# Tuning an antibody Fv against a Halorussus protein

The target was a halobacterial output domain-containing protein from Halorussus, or possibly one domain of it.

Target sequence: MSEKQQPPRSKSLLTHELEADQTPSEGVVAAVSAASESDPADIEPLAEAIDPDAVDALFADHYDGTPRGTGYVQFAYAGYDVVVSGDGLVSLLGDG

Starting antibody Fv: VH: QVQLLESGAELARPGASVKLSCKASGYIFKHFLLQWVRQRPGQGLEWIGAIFPESGRTRYSQKFKGKATLTADTSSSTASMQLSSLASEDSAVYYCARQDPGEDYWGQGTSVTVSS VL: DIQMTQSPSSLSASLGGKVTITCKANQDIGDLLAWYQHKPGKGPRLLIYYASNLGSGISSRFSGSGSGRDYSFSISNLEPEDAATYYCLQSANRISTFGGGTKLEIK

Computed backbone of the complex, before any changes:
Amino acid sequence: MSEKQQPPRSKSLLTHELEADQTPSEGVVAAVSAASESDPADIEPLAEAIDPDAVDALFADHYDGTPRGTGYVQFAYAGYDVVVSGDGLVSLLGDG
Amino acid sequence: QVQLLESGAELARPGASVKLSCKASGYIFKHFLLQWVRQRPGQGLEWIGAIFPESGRTRYSQKFKGKATLTADTSSSTASMQLSSLASEDSAVYYCARQDPGEDYWGQGTSVTVSS
Amino acid sequence: DIQMTQSPSSLSASLGGKVTITCKANQDIGDLLAWYQHKPGKGPRLLIYYASNLGSGISSRFSGSGSGRDYSFSISNLEPEDAATYYCLQSANRISTFGGGTKLEIK
Repeated sequence: MSEKQQPPRSKSLLTHELEADQTPSEGVVAAVSAASESDPADIEPLAEAIDPDAVDALFADHYDGTPRGTGYVQFAYAGYDVVVSGDGLVSLLGDG
Repeated sequence: QVQLLESGAELARPGASVKLSCKASGYIFKHFLLQWVRQRPGQGLEWIGAIFPESGRTRYSQKFKGKATLTADTSSSTASMQLSSLASEDSAVYYCARQDPGEDYWGQGTSVTVSS
Repeated sequence: DIQMTQSPSSLSASLGGKVTITCKANQDIGDLLAWYQHKPGKGPRLLIYYASNLGSGISSRFSGSGSGRDYSFSISNLEPEDAATYYCLQSANRISTFGGGTKLEIK
């Protein structure tokens, strides 16, 4: 009996923990900067891959100060597969 | 290849403390969080906590606050868990793990036995 | 901490069959749920992440579904190696919680 496996999309390269004063979109650029060892100015603009305001809005706190909640978004950016999750983590996936 | 190598079995008396270690290799240690999980004999898995090695920031389940203390030393690529005020219910196998989206890596487990 | 209720606690099934296991959270966890396999003498193994995505190198015989508070996990075309204990793990709100586990026997 053969086992069918979904091909892995990418291997984890880095997980970045968002700082208290860092938006998710800022954290994505920071994570890519760290993984690629490049200055942010040398990295393609995030807006060319995904709307930064939309990403930030998905994880923004509710107007009453409570966290917006859980969930994740995954998108390609700067040669990485990027995952932003509601637990405050940005993970970069790439070729293993 | 990613490996997590845990320290050897521990035998302790009630009220003592032990420190378990988890040495990582095959990846950039500070770039990934580490988690600790235990399994008591005949029981299910219990999540203990996690540490972000670069910042040293920790998270604990409520049950293990005051029981477990997580630290990480990026210069030696080693995460540690200290278990304090040991009691018989702390006898278990303790695992360290690196969990990422879509993949995980686990240590082999460290047996801790607490007996009088 | 978010509580996870996993059922059933045990089940037995025939080779080639299919089983389904459920986990229910006491609040919305936003699909931040994983399913693990655990066999005696080995560390746990990730099967499903984010409720429905296959882990790296995992057979498509494993599947997950659900949203909000209610999640299901299935194994199709059961093989002898599927005998194990299975756990869900929620990772919402920065504190993770395992379900109580489901011991699967293959008869």

Binder residues are labelled VH or VL, and unlabelled residues belong to the target. Numbering runs sequentially along each chain. All structures were computed, and each outcome came from comparing predicted interfaces, with nothing measured.

The site centred on the target strand from K11 to E17. VH F32 lay along S12, L13 and L14, while VH H31 rested against L14 and formed a backbone-to-backbone hydrogen bond with T15. At one end, VH F52 touched E17 and L89, and VH R57 and VH R59 made salt bridges to E17. At the other, VH E103 met K11 and hydrogen-bonded to the S12 backbone. The light chain covered T70, G71, Y72, V83 and D87.

## 1. VH F32→T, VH F52→K, VL N93→H

Once VH F32→T, VH F52→K and VL N93→H were introduced, the predicted interaction weakened sharply relative to the starting design. The mutant could not be placed reliably on the target. VL N93 had made no consistent contact, so removing the rings that covered S12 to L14, E17 and L89 seemed the likelier cause, though no substitution was isolated.

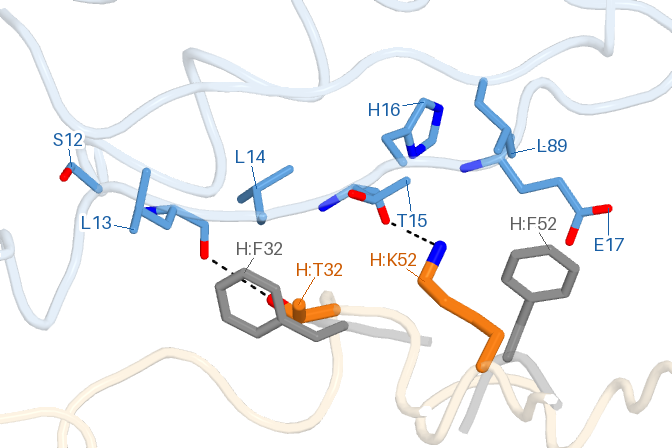
VH F32→T and VH F52→K near S12 to E17 and L89, with old side chains gray, new ones orange and target residues blue. These views use one predicted model apiece and draw its polar contacts as dashes; some don't hold up in repeat predictions, and the text doesn't count them.

## 2. VH R57→Y, VH R59→S

Under VH R57→Y and VH R59→S, predicted binding was far worse. Both arginines had paired with the carboxylate of E17, and neither replacement carries a charge. Losing that pairing was a plausible explanation, but the mutant gave no trustworthy structure to confirm it.

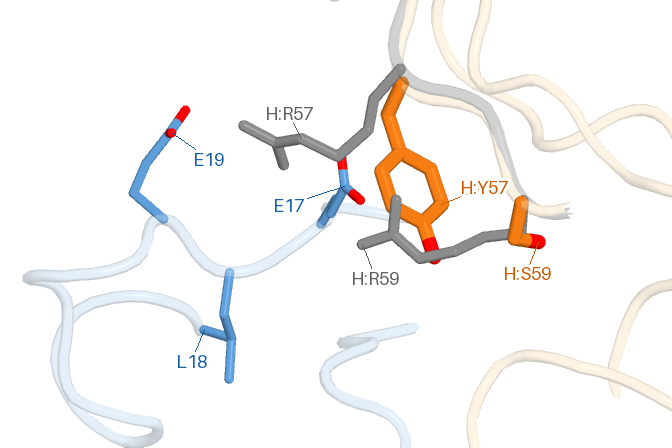
VH R57→Y and VH R59→S overlaid on the earlier design's pose, beside E17, L18 and E19.

## 3. VH H31→K

The modelled interface after VH H31→K was plausibly as stable as before. Lysine preserved both the L14 contact and the T15 backbone bond, presumably because its long hydrocarbon stem could stand in for the histidine ring. VL A92 lost touch with T70, and the starting design remained the current lead.

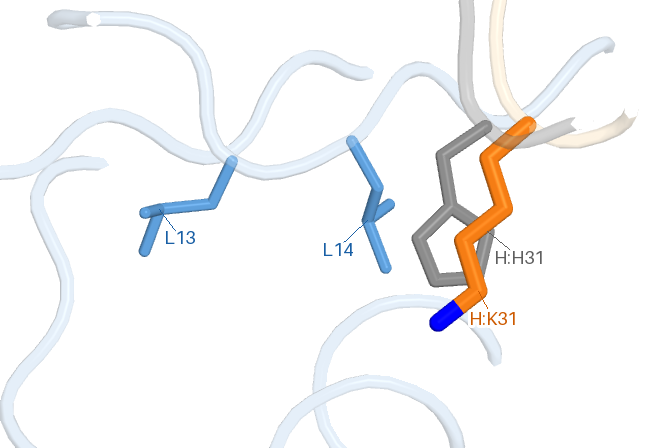
VH H31→K beside L13 and L14.

## 4. VH R98→G, VL Y50→V, VL S91→N

Binding after VH R98→G, VL Y50→V and VL S91→N was predicted to be much worse than that of the current lead. VL Y50 had leaned against Y72 and V83, whereas VH R98 only grazed S12 and VL S91 only grazed D87. Valine may have been too short to replace the ring, or glycine may have loosened CDR-H3. With no dependable pose, the question stayed open.

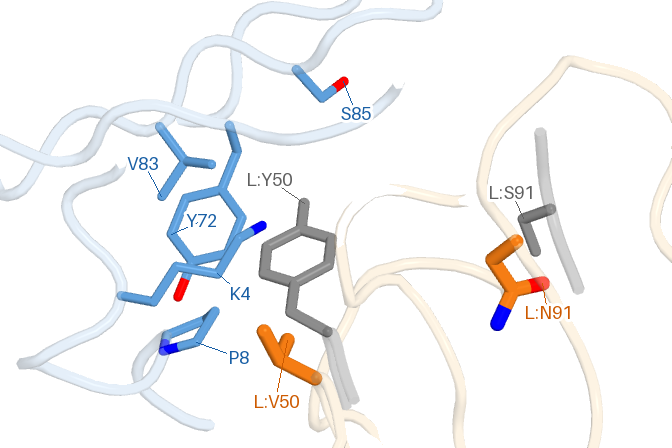
VL Y50→V and VL S91→N with K4, P8, Y72, V83 and S85.

## 5. VH Y105→F, VL Y50→R, VL L54→Y

Computed affinity after VH Y105→F, VL Y50→R and VL L54→Y stood below that of the current lead. Of the original residues, only VL Y50 had engaged the target consistently. A flexible, charged arginine may have suited Y72 and V83 less well than a flat ring, although the mutant's placement was uncertain and the other substitutions could have contributed.

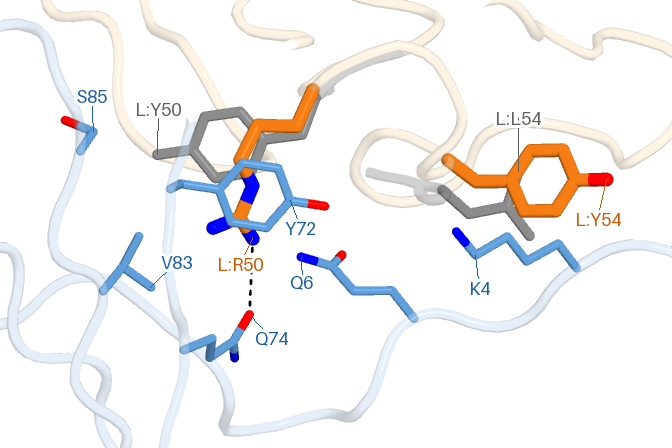
VL Y50→R and VL L54→Y with K4, Q6, Y72, Q74, V83 and S85.

## 6. VH R57→Y, VH P101→S, VL L54→H

Next came VH R57→Y, VH P101→S and VL L54→H, which together greatly worsened predicted binding. VH R57 had formed a salt bridge with E17, VH P101 had sat against the target's S91, and VL L54 had no regular partner. No convincing complex emerged. Both the lost charge and a floppier CDR-H3 without its proline were possible causes.

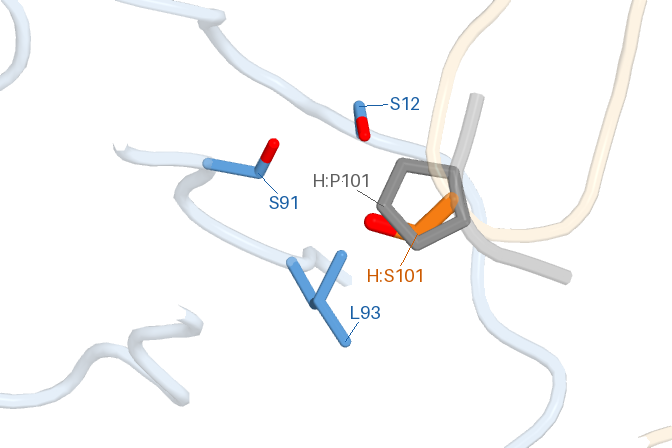
VH P101→S near target residues S12, S91 and L93.

## 7. VH F52→I, VL G30→W

Once VH F52→I and VL G30→W were in place, the modelled interaction weakened. Isoleucine still met E17 but no longer reached L89. Tryptophan lay against H62, and the backbone hydrogen bond at its position switched from T70 to G71.

The binder shifted, bringing VL R94 against E17 while separating VH E103 from the S12 backbone, VL L32 from Y72 and VL A92 from T70. The new contacts apparently did not repay those losses.

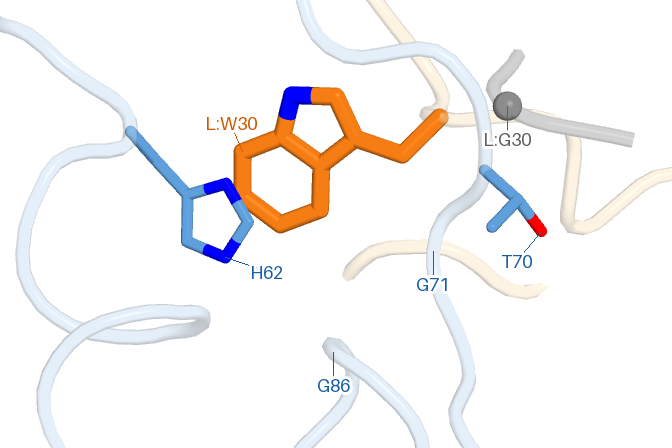
VL G30→W near H62, T70, G71 and G86.

## 8. VL I29→T, VL Y50→D

Under VL I29→T and VL Y50→D, computed binding was far worse, and the binder's position became uncertain. VL I29 had bonded to T70 through its backbone, which threonine could in principle also do. Suspicion therefore fell, without proof, on putting a small, charged aspartate where a ring had covered Y72 and V83.

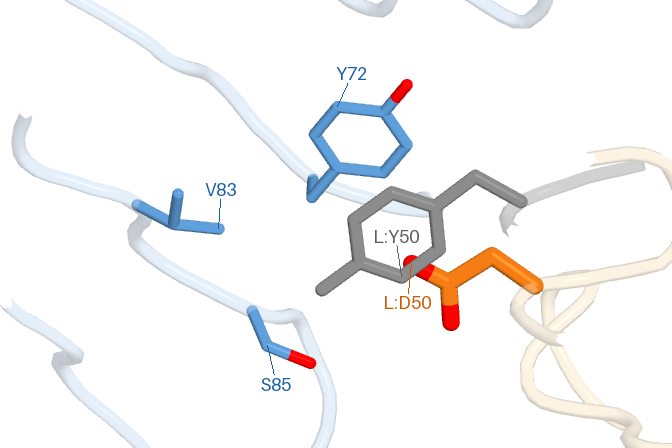
VL Y50→D beside Y72, V83 and S85.

## 9. VH Q99→M

The predicted interface after VH Q99→M was more stable, and this mutant became the current lead. The contacts did not explain why. Neither glutamine nor methionine touched the target consistently, and the only changes were losses: VH P101 eased away from the target's S91, and VL A92 from T70.

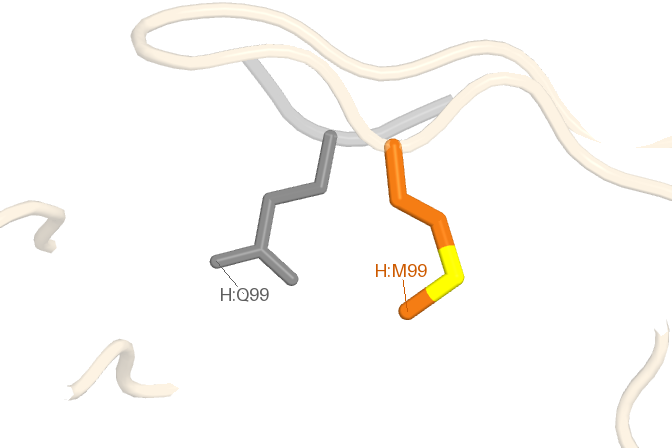
VH Q99→M, with no target residue close enough to be drawn.

## 10. VH H31→A

Binding after VH H31→A was expected to be much worse than that of the current lead. The backbone bond to T15 survived, but the contact with L14 disappeared. Since lysine had kept that contact and been tolerated, this position seemed to need a side chain long enough to cover the leucine.

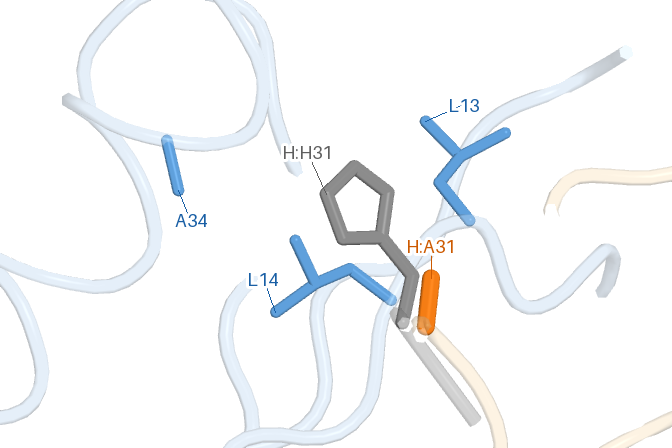
VH H31→A near L13, L14 and A34.

## 11. VL S91→H

Predicted affinity after VL S91→H stood about level with that of the current lead. Serine and histidine each merely brushed D87, suggesting that little was at stake here. The current lead stayed unchanged.

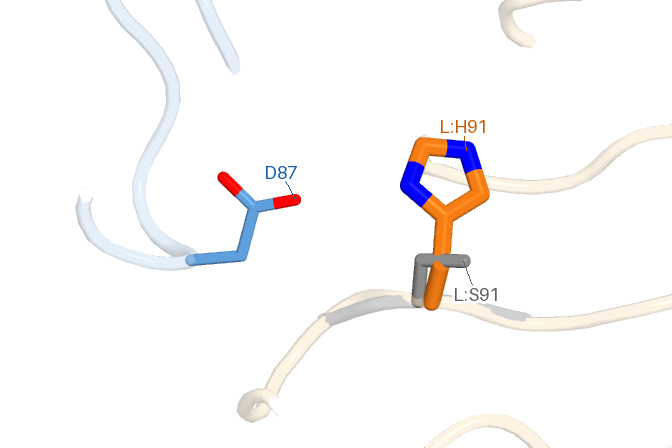
VL S91→H beside D87.

## 12. VH K30→T, VH F52→Y, VL S91→H

Next came VH K30→T, VH F52→Y and VL S91→H, which improved predicted binding and were all carried forward. Tyrosine gave up L89 but lay along T15, H16 and E17 and hydrogen-bonded to the T15 backbone. Elsewhere, VH R59 lost a hydrogen bond it had been making to the D87 backbone.

VH position 30 still had no regular partner, and VL S91→H, neutral by itself, again only skimmed D87. The tyrosine's added hydroxyl was thus the most visible explanation, although VH K30→T could also have helped.

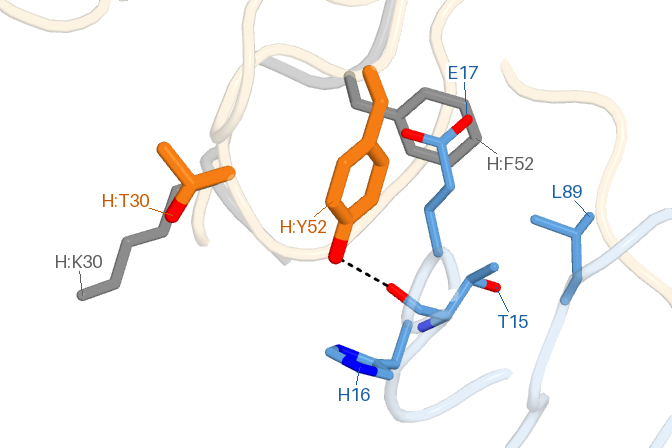
VH F52→Y and VH K30→T with T15, H16, E17 and L89.

## 13. VH H31→R, VH F32→Y, VL L32→A

Once VH H31→R, VH F32→Y and VL L32→A were introduced, the computed interaction weakened greatly, leaving no reliable pose. The original VH pair had held S12 to T15, while VL L32 had covered G71, Y72 and S85. Disturbing both patches together may have been too much, but the blame could not be divided.

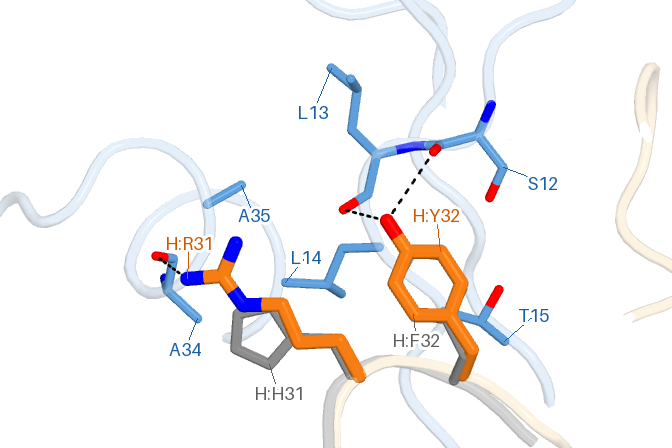
VH F32→Y and VH H31→R near S12 to T15, A34 and A35.

## 14. VH Y52→K, VL Y49→R

Under VH Y52→K and VL Y49→R, predicted binding was essentially unaffected, and the current lead was retained. Lysine lost the tyrosine's hydrogen bond and only grazed T15 and E17. VL Y49 had touched S10, whereas arginine found no lasting partner.

The binder also moved, which may have compensated. VH H31 bonded to the L13 backbone, VL G30 bonded to the G71 backbone and VH P101 settled against the target's S91. Meanwhile, VH E103 let go of K11 and S12, and VL L32 of Y72.

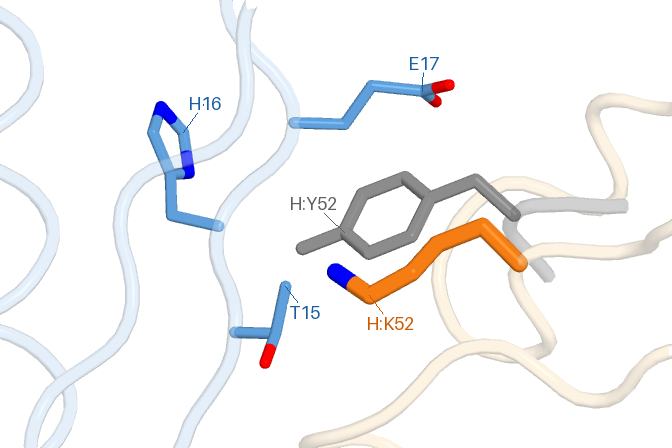
VH Y52→K beside T15, H16 and E17.

## 15. VH E54→K, VH P101→I

The modelled interface after VH E54→K and VH P101→I was more stable, making this mutant the current lead. Proline had only skirted the target's S12, S91 and L93, whereas isoleucine made a hydrophobic contact with V83. Glutamate had no consistent partner, and lysine just reached A34.

As the binder shifted, VH Y52 gained a hydrogen bond to H16 and VH R59 regained the D87 backbone. VH E103 left K11 and S12, and VL L32 left S85. The gain could have come from the new packing, from a more positive charge facing an acidic target, or from both.

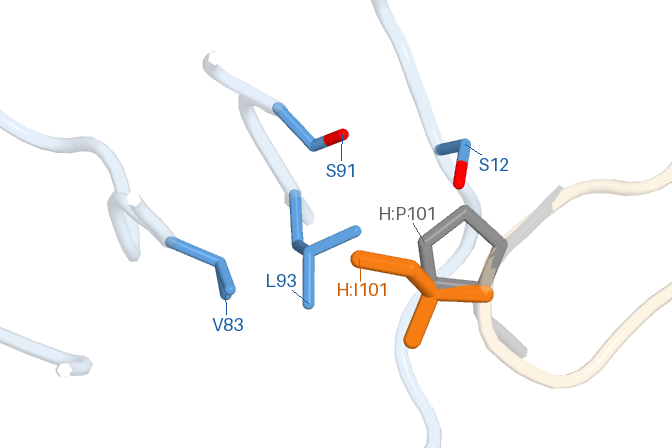
VH P101→I near target residues S12, V83, S91 and L93.

## The resulting design

Mutant 15 was the best overall, with predicted binding far better than at the start and a confidently modelled interface. It carried VH K30→T, VH F52→Y, VH E54→K, VH Q99→M, VH P101→I and VL S91→H.

Final sequence: VH: QVQLLESGAELARPGASVKLSCKASGYIFTHFLLQWVRQRPGQGLEWIGAIYPKSGRTRYSQKFKGKATLTADTSSSTASMQLSSLASEDSAVYYCARMDIGEDYWGQGTSVTVSS VL: DIQMTQSPSSLSASLGGKVTITCKANQDIGDLLAWYQHKPGKGPRLLIYYASNLGSGISSRFSGSGSGRDYSFSISNLEPEDAATYYCLQHANRISTFGGGTKLEIK

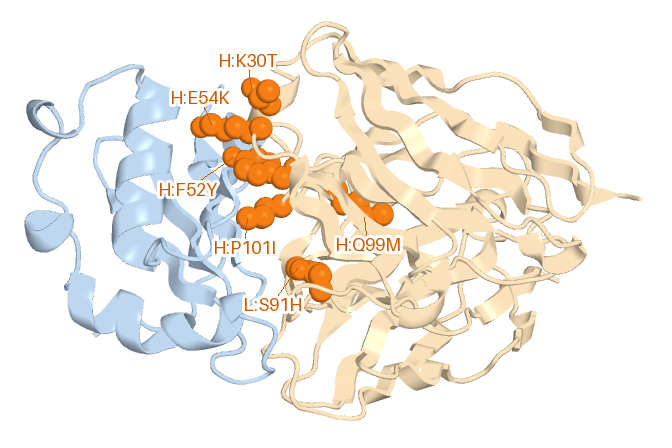
The whole final complex, with the target pale blue, the binder pale orange and side chains that differ from the start as orange spheres.

## What this target wants from a binder

The predictions favored close coverage of the strand from S12 to E17. That meant histidine or lysine at VH 31 to reach L14, with phenylalanine retained at VH 32. The best designs had a hydrogen-bonding tyrosine at VH 52, although lysine was tolerated in one shifted complex. They also kept positive charge around E17, which ended up paired with VH R59 and VL R94 while VH R57 bonded to the L18 backbone.

Around Y72 and V83, the predictions favored aromatic and hydrophobic side chains: tyrosine at VL 50, leucine at VL 32 and isoleucine at VH 101, each judged only alongside other substitutions. Methionine at VH 99 helped on its own, for reasons the contacts did not reveal.

The clearest thing to avoid was shortening VH 31 to alanine. The predictions also disfavored every combination that replaced VH F32, VH R57 or VL Y50, making those residues sensible ones to preserve.